# Side-chain swaps in a minibinder against a Rickettsia acyltransferase

A lone phenylalanine was the only aromatic residue at the target site, among aliphatic, polar and charged neighbours that lay mostly in helices. The target was acyl-[acyl-carrier-protein]--UDP-N-acetylglucosamine O-acyltransferase from Rickettsia, and the binder was a minibinder of 93 residues.

Target sequence: MAKTFVAEGDALVLLNQNEEAVDTYATAENIYWNNYKENMKNVYEISNMYFAAAKASCTLPKKFWYEKFHNNQIEQFGADHPNSIKILNLKCDGSN

Starting binder: GLILDVNELKDKNGNPAKKVMIRRKDEPDKPIATFVDVEGYIMLFDIEKQKWFILEDGEQKEISREEVYEILKEYLPDEIVEEIEEVENEYLN

Computed backbone of the complex, before any changes:
């Protein structure tokens, strides 16, 4: 169930296991996608997961996952969504 | 990797909650953390550090044991809170 994997990702962040957290959030995203497809935009907790996932990804040396979660959030929820703005404000997209 | 033993629960309001025991795959007999997800609070006891942490707005923050149990008692049945406390006590130094 996707919510279980989101909670696991959150716990891994609390344990400073950010690489595993990112993998876990990616699994949750895949489950959400399989369950909701175009209806993902109607499920606000998915957007909260995208913020958590992008933030965890920002700690990794490569920014591939950060960019992927950010782009997917924008695609599903729009660039003006509060969480899309919060992800952008992490300033993780290679501006460092 | 990690192994998560998830116990799904309902809180006093009938909302879903979870308590989870976390272990390493290469040392599965030795838990490293337990966490509770209730009413949007995600609170973790790190057994090695002997500290509670809460996730607030994506930020990890230390939280006192007293504040954790205030939150748990507000939302969880007394018997579940006692189980969580019993598990914590088992791993206190």
């Amino acid at each position: 169930m996707a919510k279980t994997f989101v909670a696991e990702g959150d716990a891994l962040v609390l344990l400073n296991q950010n690489e595993e957290a990112v993998d876990t959030y990616a699994t949750a995203e895949n489950i959400y996608w399989n369950n909701y497809k175009e209806n993902m935009k109607n499920v606000y907790e998915i957007s909260n997961m995208y913020f958590a996932a992008a933030k965890a990804s920002c700690t990794l040396p490569k920014k591939f996952w950060y960019e992927k979660f950010h782009n997917n959030q924008i695609e599903q929820f729009g660039a003006d969504h509060p969480n899309s703005i919060k992800i952008l404000n992490l300033k993780c997209d290679g501006s460092n | 990797g990690l192994i998560l033993d998830v116990n799904e629960l309902k809180d006093k309001n009938g909302n879903p909650a979870k308590k989870v025991m976390i272990r390493r795959k290469d040392e599965p007999d030795k838990p490293i953390a337990t966490f509770v997800d209730v009413e949007g609070y995600i609170m973790l006891f790190d057994i090695e550090k002997q500290k509670w942490f809460i996730l607030e707005d994506g930020e990890q923050k230390e939280i006192s044991r007293e504040e954790v149990y205030e939150i748990l008692k507000e939302y969880l049945p007394d018997e579940i809170v006692e189980e969580i406390e019993e598990v914590e006590n088992e791993y206190l130094n």

All structures and binding effects described here were computed, and none was measured. Each trial made one swap in the parent, meaning the best design up to that point. The first parent was the starting binder, which could not be placed on the target with confidence.

## Trial 1: methionine in place of Leu2

Methionine in place of Leu2, in the binder's first strand, was predicted to leave binding about the same. The side chain stayed hydrophobic and became more flexible, but neither version had a reliable pose from which to read contacts. The parent was kept.

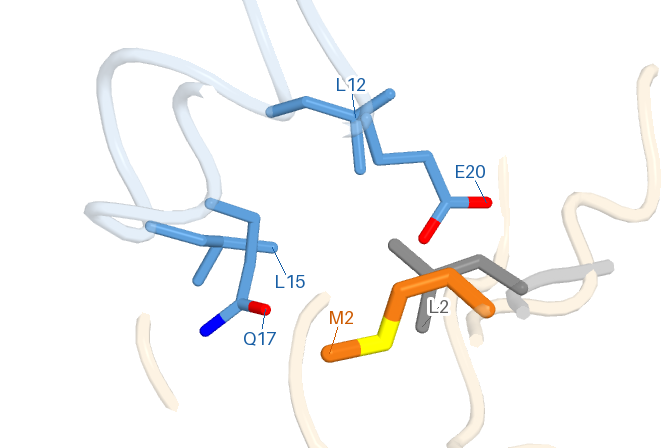
Methionine (orange) in place of binder Leu2 (gray), with target Leu12, Leu15, Gln17 and Glu20 in blue. Dashes in these pictures mark polar contacts in a single prediction; some don't hold up in repeat predictions, and the text doesn't count them.

## Trial 2: lysine in place of Leu4

Lysine in place of Leu4 made little difference to predicted binding. Putting a positive charge on the first strand left the binder's placement as uncertain as before, and the swap was dropped.

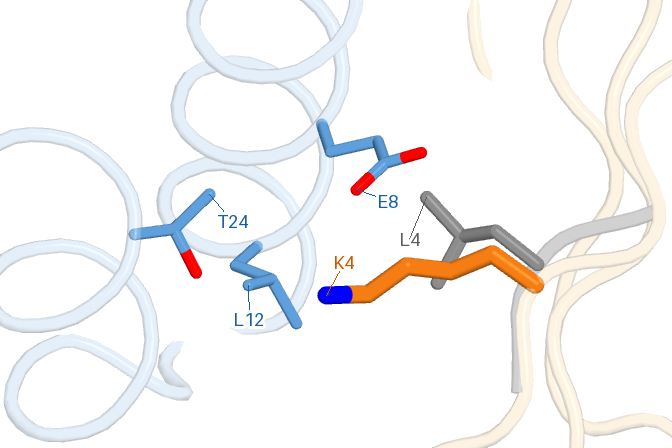
Lysine in place of binder Leu4, with target Glu8, Leu12 and Thr24.

## Trial 3: leucine in place of Gln60

Leucine in place of Gln60, in the sixth strand, was predicted to weaken binding. The swap removed an amide capable of hydrogen bonding, although without a dependable pose for either design, no lost partner could be identified. Gln60 stayed.

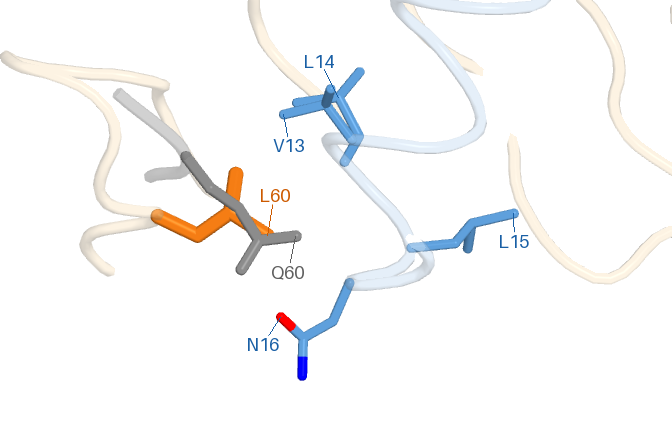
Leucine in place of binder Gln60, with target Val13, Leu14, Leu15 and Asn16.

## Trial 4: tyrosine in place of Leu2

With tyrosine in place of Leu2, the binder was predicted to bind about as well as the parent. This variant did have a defined pose, with the ring resting against target Leu12 and Glu20. Those contacts brought no clear advantage, and the parent remained.

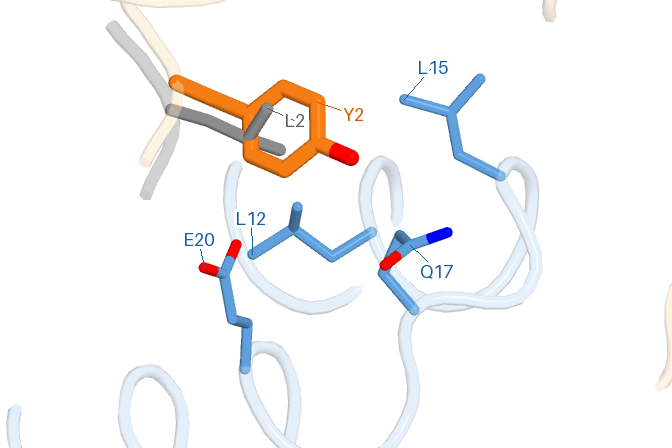
Tyrosine in place of binder Leu2, with target Leu12, Leu15, Gln17 and Glu20.

## Trial 5: tyrosine in place of Asp57

Tyrosine in place of Asp57 left predicted binding essentially unchanged. Trading a negative charge for an aromatic ring in this binder loop did not settle the pose, and the swap was set aside.

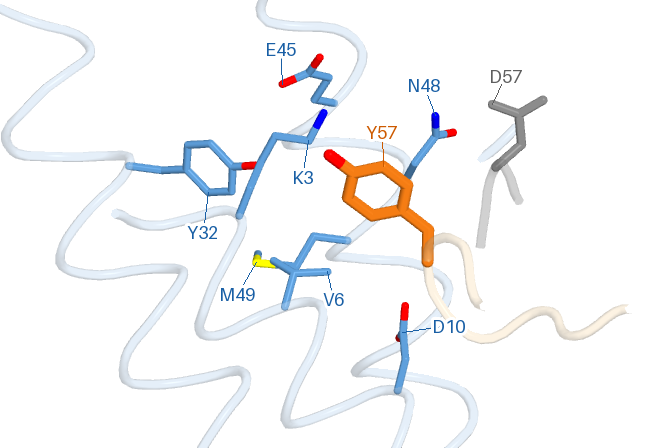
Tyrosine in place of binder Asp57, with the old binder laid onto the new pose and target residues including Asp10, Tyr32, Glu45 and Asn48.

## Trial 6: asparagine in place of Leu2

Asparagine in place of Leu2 was predicted neither to strengthen nor to weaken binding, and the placement remained unresolved. Hydrophobic, aromatic and small polar side chains had all fared alike here, suggesting that this position was not what limited the parent. Leu2 was retained.

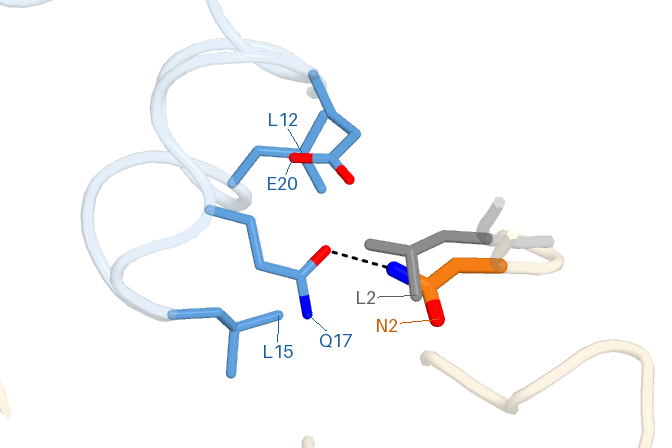
Asparagine in place of binder Leu2, with target Leu12, Leu15, Gln17 and Glu20.

## Trial 7: isoleucine in place of Asp57

Predicted binding stayed about level with isoleucine in place of Asp57. Like tyrosine, the branched hydrophobic side chain in this loop yielded no trustworthy pose. The starting binder continued as parent.

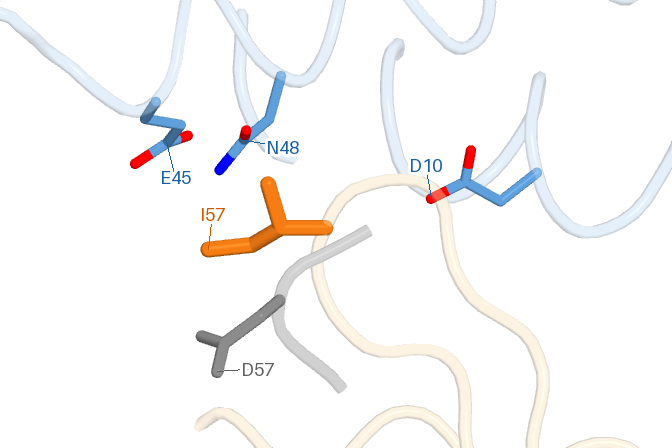
Isoleucine in place of binder Asp57, with the old binder laid onto the new pose and target Asp10, Glu45 and Asn48.

## Trial 8: isoleucine in place of Val20

Isoleucine in place of Val20, in the second strand, was predicted to strengthen binding greatly. The binder now had a defined pose, yet Ile20 only grazed target Ala7, too little to explain the gain. The extra methylene may have improved packing among the binder's own side chains, shaping the surface offered to the target. This variant became the parent.

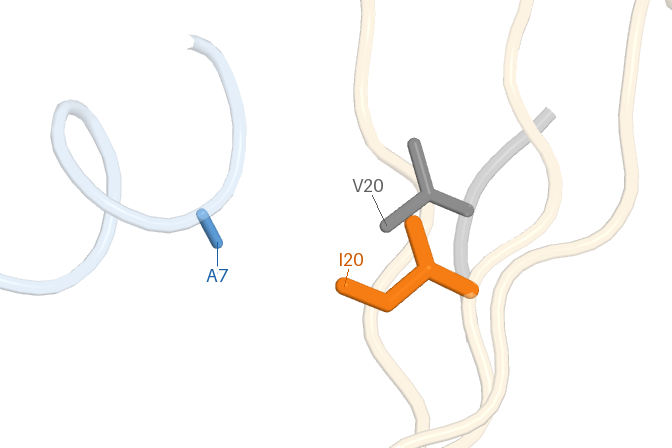
Isoleucine in place of binder Val20, with target Ala7.

## Trial 9: methionine in place of Thr34

Methionine in place of Thr34 had no appreciable effect on predicted binding. Neither residue kept a steady contact with the target. Side chains alternate between the two faces of a strand, so this third-strand position probably pointed away from the interface. The swap was not kept.

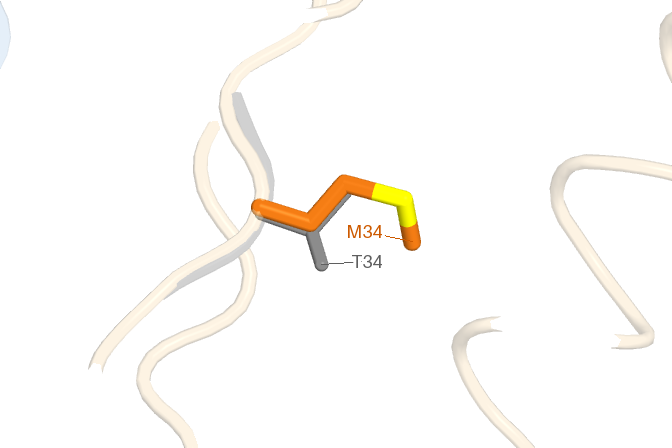
Methionine in place of binder Thr34, with no target residue close enough to be drawn.

## Trial 10: phenylalanine in place of Ile32

With phenylalanine in place of Ile32, also in the third strand, the binder was predicted to bind more weakly. Isoleucine had only brushed target Leu15, whereas the ring packed against it, so the added contact did not account for the result. The extra bulk may have disturbed neighbouring side chains. Ile32 stayed.

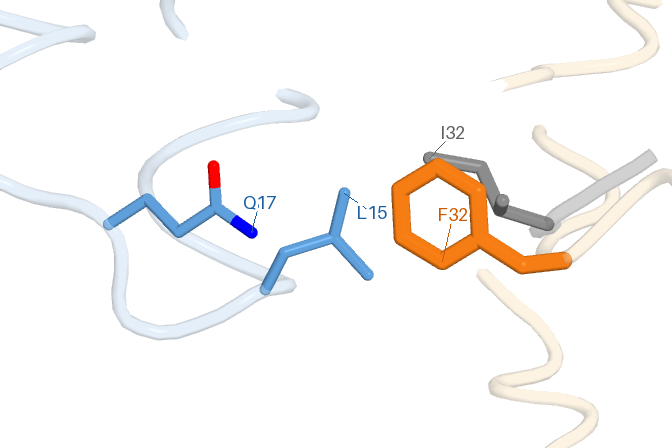
Phenylalanine in place of binder Ile32, with target Leu15 and Gln17.

## Trial 11: alanine in place of Leu44

Alanine in place of Leu44 was predicted to weaken binding severely. From the fourth strand, leucine had covered target Ala11, Leu14 and Leu15, a hydrophobic patch on one face of a helix. With alanine, the binder lost its reliable placement, probably because a single methyl group could not fill that space. The swap was rejected.

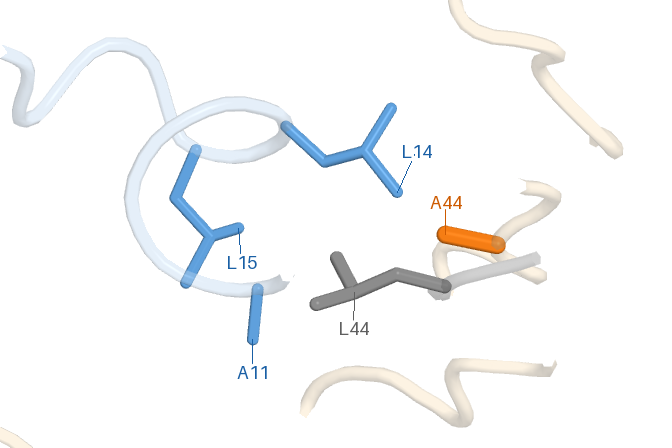
Alanine in place of binder Leu44, with target Ala11, Leu14 and Leu15.

## Trial 12: proline in place of Ile42

Proline in place of Ile42, in the fourth strand, was predicted to strengthen binding. Both residues made only glancing contact with target Asp10 and Leu14, and the differences appeared in the first strand. Binder Leu4 took over from Leu2 against target Leu12, while binder Val6 gained packing against target Thr4 and Glu8. Proline restricts the backbone and may have adjusted how the strands sat on the helix. Pro42 joined Ile20 in the parent.

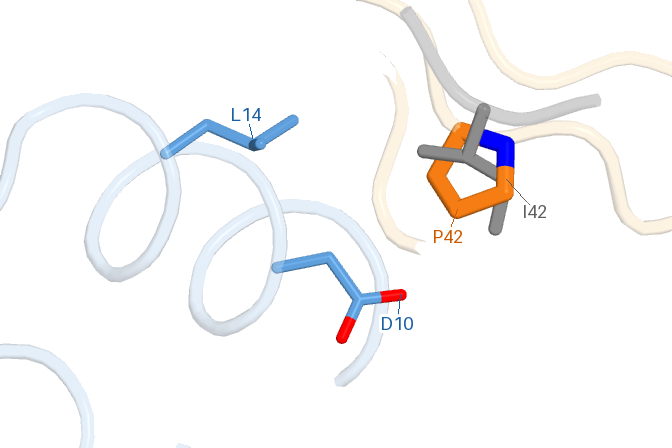
Proline in place of binder Ile42, with target Asp10 and Leu14.

## Trial 13: aspartate in place of Ile22

The binder with aspartate in place of Ile22 was predicted to bind far more weakly. The second-strand isoleucine had lain against target Leu15, while aspartate formed a hydrogen bond to target Gln17 in a different pose. Burying a carboxylate beside leucine is costly, which may have driven the rearrangement. The parent was unchanged.

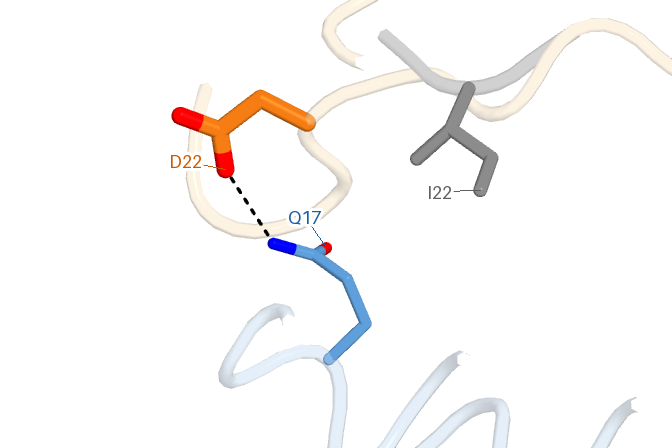
Aspartate in place of binder Ile22, with the old binder laid onto the new pose and target Gln17.

## Trial 14: tryptophan in place of Leu44

Tryptophan in place of Leu44 was predicted to weaken binding sharply. Leucine's fit against target Ala11, Leu14 and Leu15 gave way to an uncertain pose. Since both a smaller and a larger hydrophobic residue had fared badly, the position appeared to depend on size and shape. Leu44 was kept.

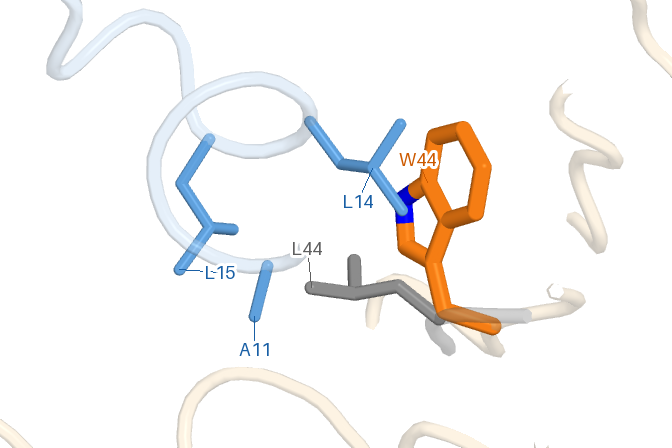
Tryptophan in place of binder Leu44, with target Ala11, Leu14 and Leu15.

## Trial 15: leucine in place of Ala33

Leucine in place of Ala33 gave a design predicted to bind much more weakly. The third-strand alanine had sat against target Leu15, and the variant could no longer be placed reliably. There was probably room for little more than a methyl group, and the swap was discarded.

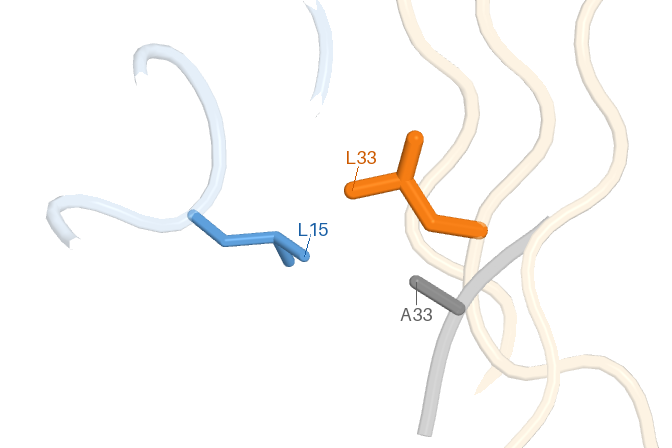
Leucine in place of binder Ala33, with target Leu15.

## Trial 16: tyrosine in place of Phe35

Tyrosine in place of Phe35, in the third strand, was predicted to weaken binding. Phenylalanine had spanned target Ala7, Asp10, Ala11 and Leu14, and tyrosine kept all of these except Ala7. Its hydroxyl gained no hydrogen bond to the target and may have nudged the ring aside. Phe35 remained.

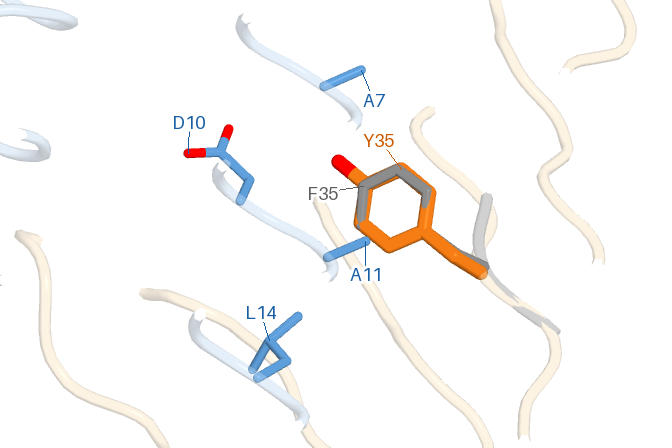
Tyrosine in place of binder Phe35, with target Ala7, Asp10, Ala11 and Leu14.

## Trial 17: proline in place of Leu4

With proline in place of Leu4, the binder was predicted to bind more weakly. Leucine had reached target Glu8 and Leu12, but proline reached only Glu8. The lost hydrophobic contact was a likely cause, and proline's lack of a backbone amide hydrogen may also have unsettled the first strand. The parent stood.

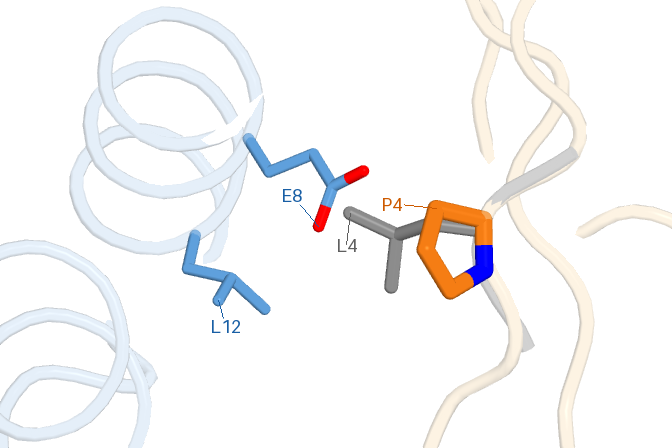
Proline in place of binder Leu4, with target Glu8 and Leu12.

## Trial 18: phenylalanine in place of Lys18

Phenylalanine in place of Lys18, in the second strand, was predicted to strengthen binding. Lysine had lain along target Lys3, Thr4 and Ala7 and hydrogen-bonded to Thr4. The ring gave up that bond, kept the packing and extended it to target Met1. Broader nonpolar coverage and removal of a positive charge beside target Lys3 may both have helped.

Elsewhere, binder Glu8 lost its hydrogen bond to target Thr4. Binder Gln60 exchanged a hydrogen bond to the backbone of target Leu14 for bonds to the backbone of target Val13 and to target Asn16. Phe18 was carried forward.

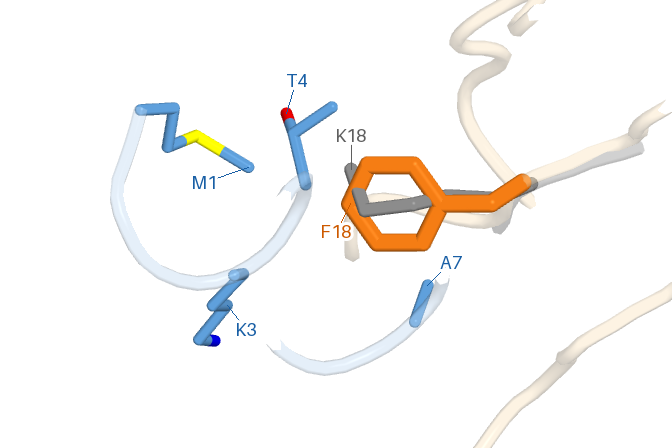
Phenylalanine in place of binder Lys18, with target Met1, Lys3, Thr4 and Ala7.

## Trial 19: leucine in place of Phe18

Leucine in place of Phe18 was predicted to weaken binding. It retained contact with target Ala7 but lost Met1, Lys3 and Thr4, although binder Glu8 regained its hydrogen bond to target Thr4. Leucine is also uncharged and hydrophobic, so the ring's reach and broad face seemed to matter. The parent kept Phe18.

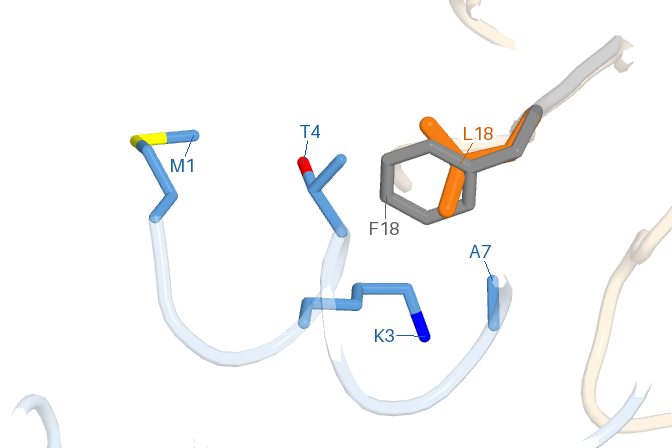
Leucine in place of binder Phe18, with target Met1, Lys3, Thr4 and Ala7.

## The design with Phe18, Ile20 and Pro42

The best design came from trial 18 and combined isoleucine in place of Val20, proline in place of Ile42 and phenylalanine in place of Lys18. It was predicted to bind far more tightly than the starting binder, with a confidently modelled interface.

Final binder: GLILDVNELKDKNGNPAFKIMIRRKDEPDKPIATFVDVEGYPMLFDIEKQKWFILEDGEQKEISREEVYEILKEYLPDEIVEEIEEVENEYLN

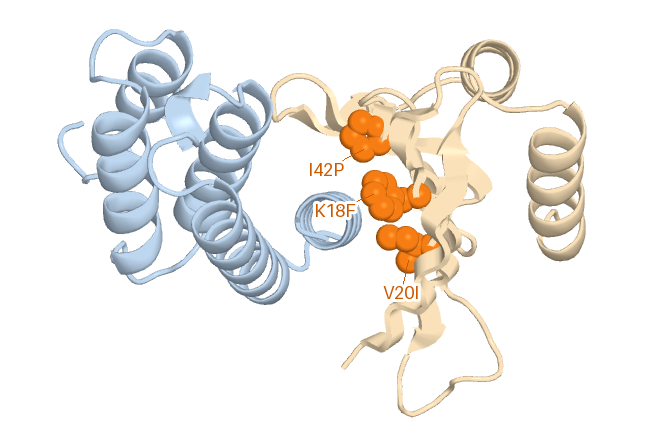
The whole final complex, with the target in pale blue, the binder in pale orange and the side chains that differ from the start as orange spheres.

## What this target wanted from a binder

The predictions favored a closely fitted hydrophobic surface laid across the target helix bearing Ala7, Ala11, Leu14 and Leu15. At its centre they favored a medium-sized leucine at binder position 44, a ring without a hydroxyl at 35, a small alanine at 33 and a nonpolar isoleucine at 22. Toward the target's N-terminus, phenylalanine did best of the residues tried at binder position 18, while binder Leu4 covered target Glu8 and Leu12. Binder Ile20 and Pro42, which ended up against target Glu8 and Asp10 respectively, probably helped more through overall fit than through their own contacts.

Polar contacts bordered this surface. Binder Gln60 supplied hydrogen bonds, and binder Asp57 and Glu59 formed modelled salt bridges with target Lys86 and Lys55, respectively. Binder Asp37 sat near the like charge of target Asp10. No trial tested these charge pairs in the final pose.

The predictions disfavored shrinking or enlarging binder Leu44, adding bulk at binder positions 32 or 33, placing a negative charge at 22, putting proline at 4 and replacing the amide at 60 with leucine. Overall, they favored side chains matched to the available space over those that simply offered more hydrophobic surface.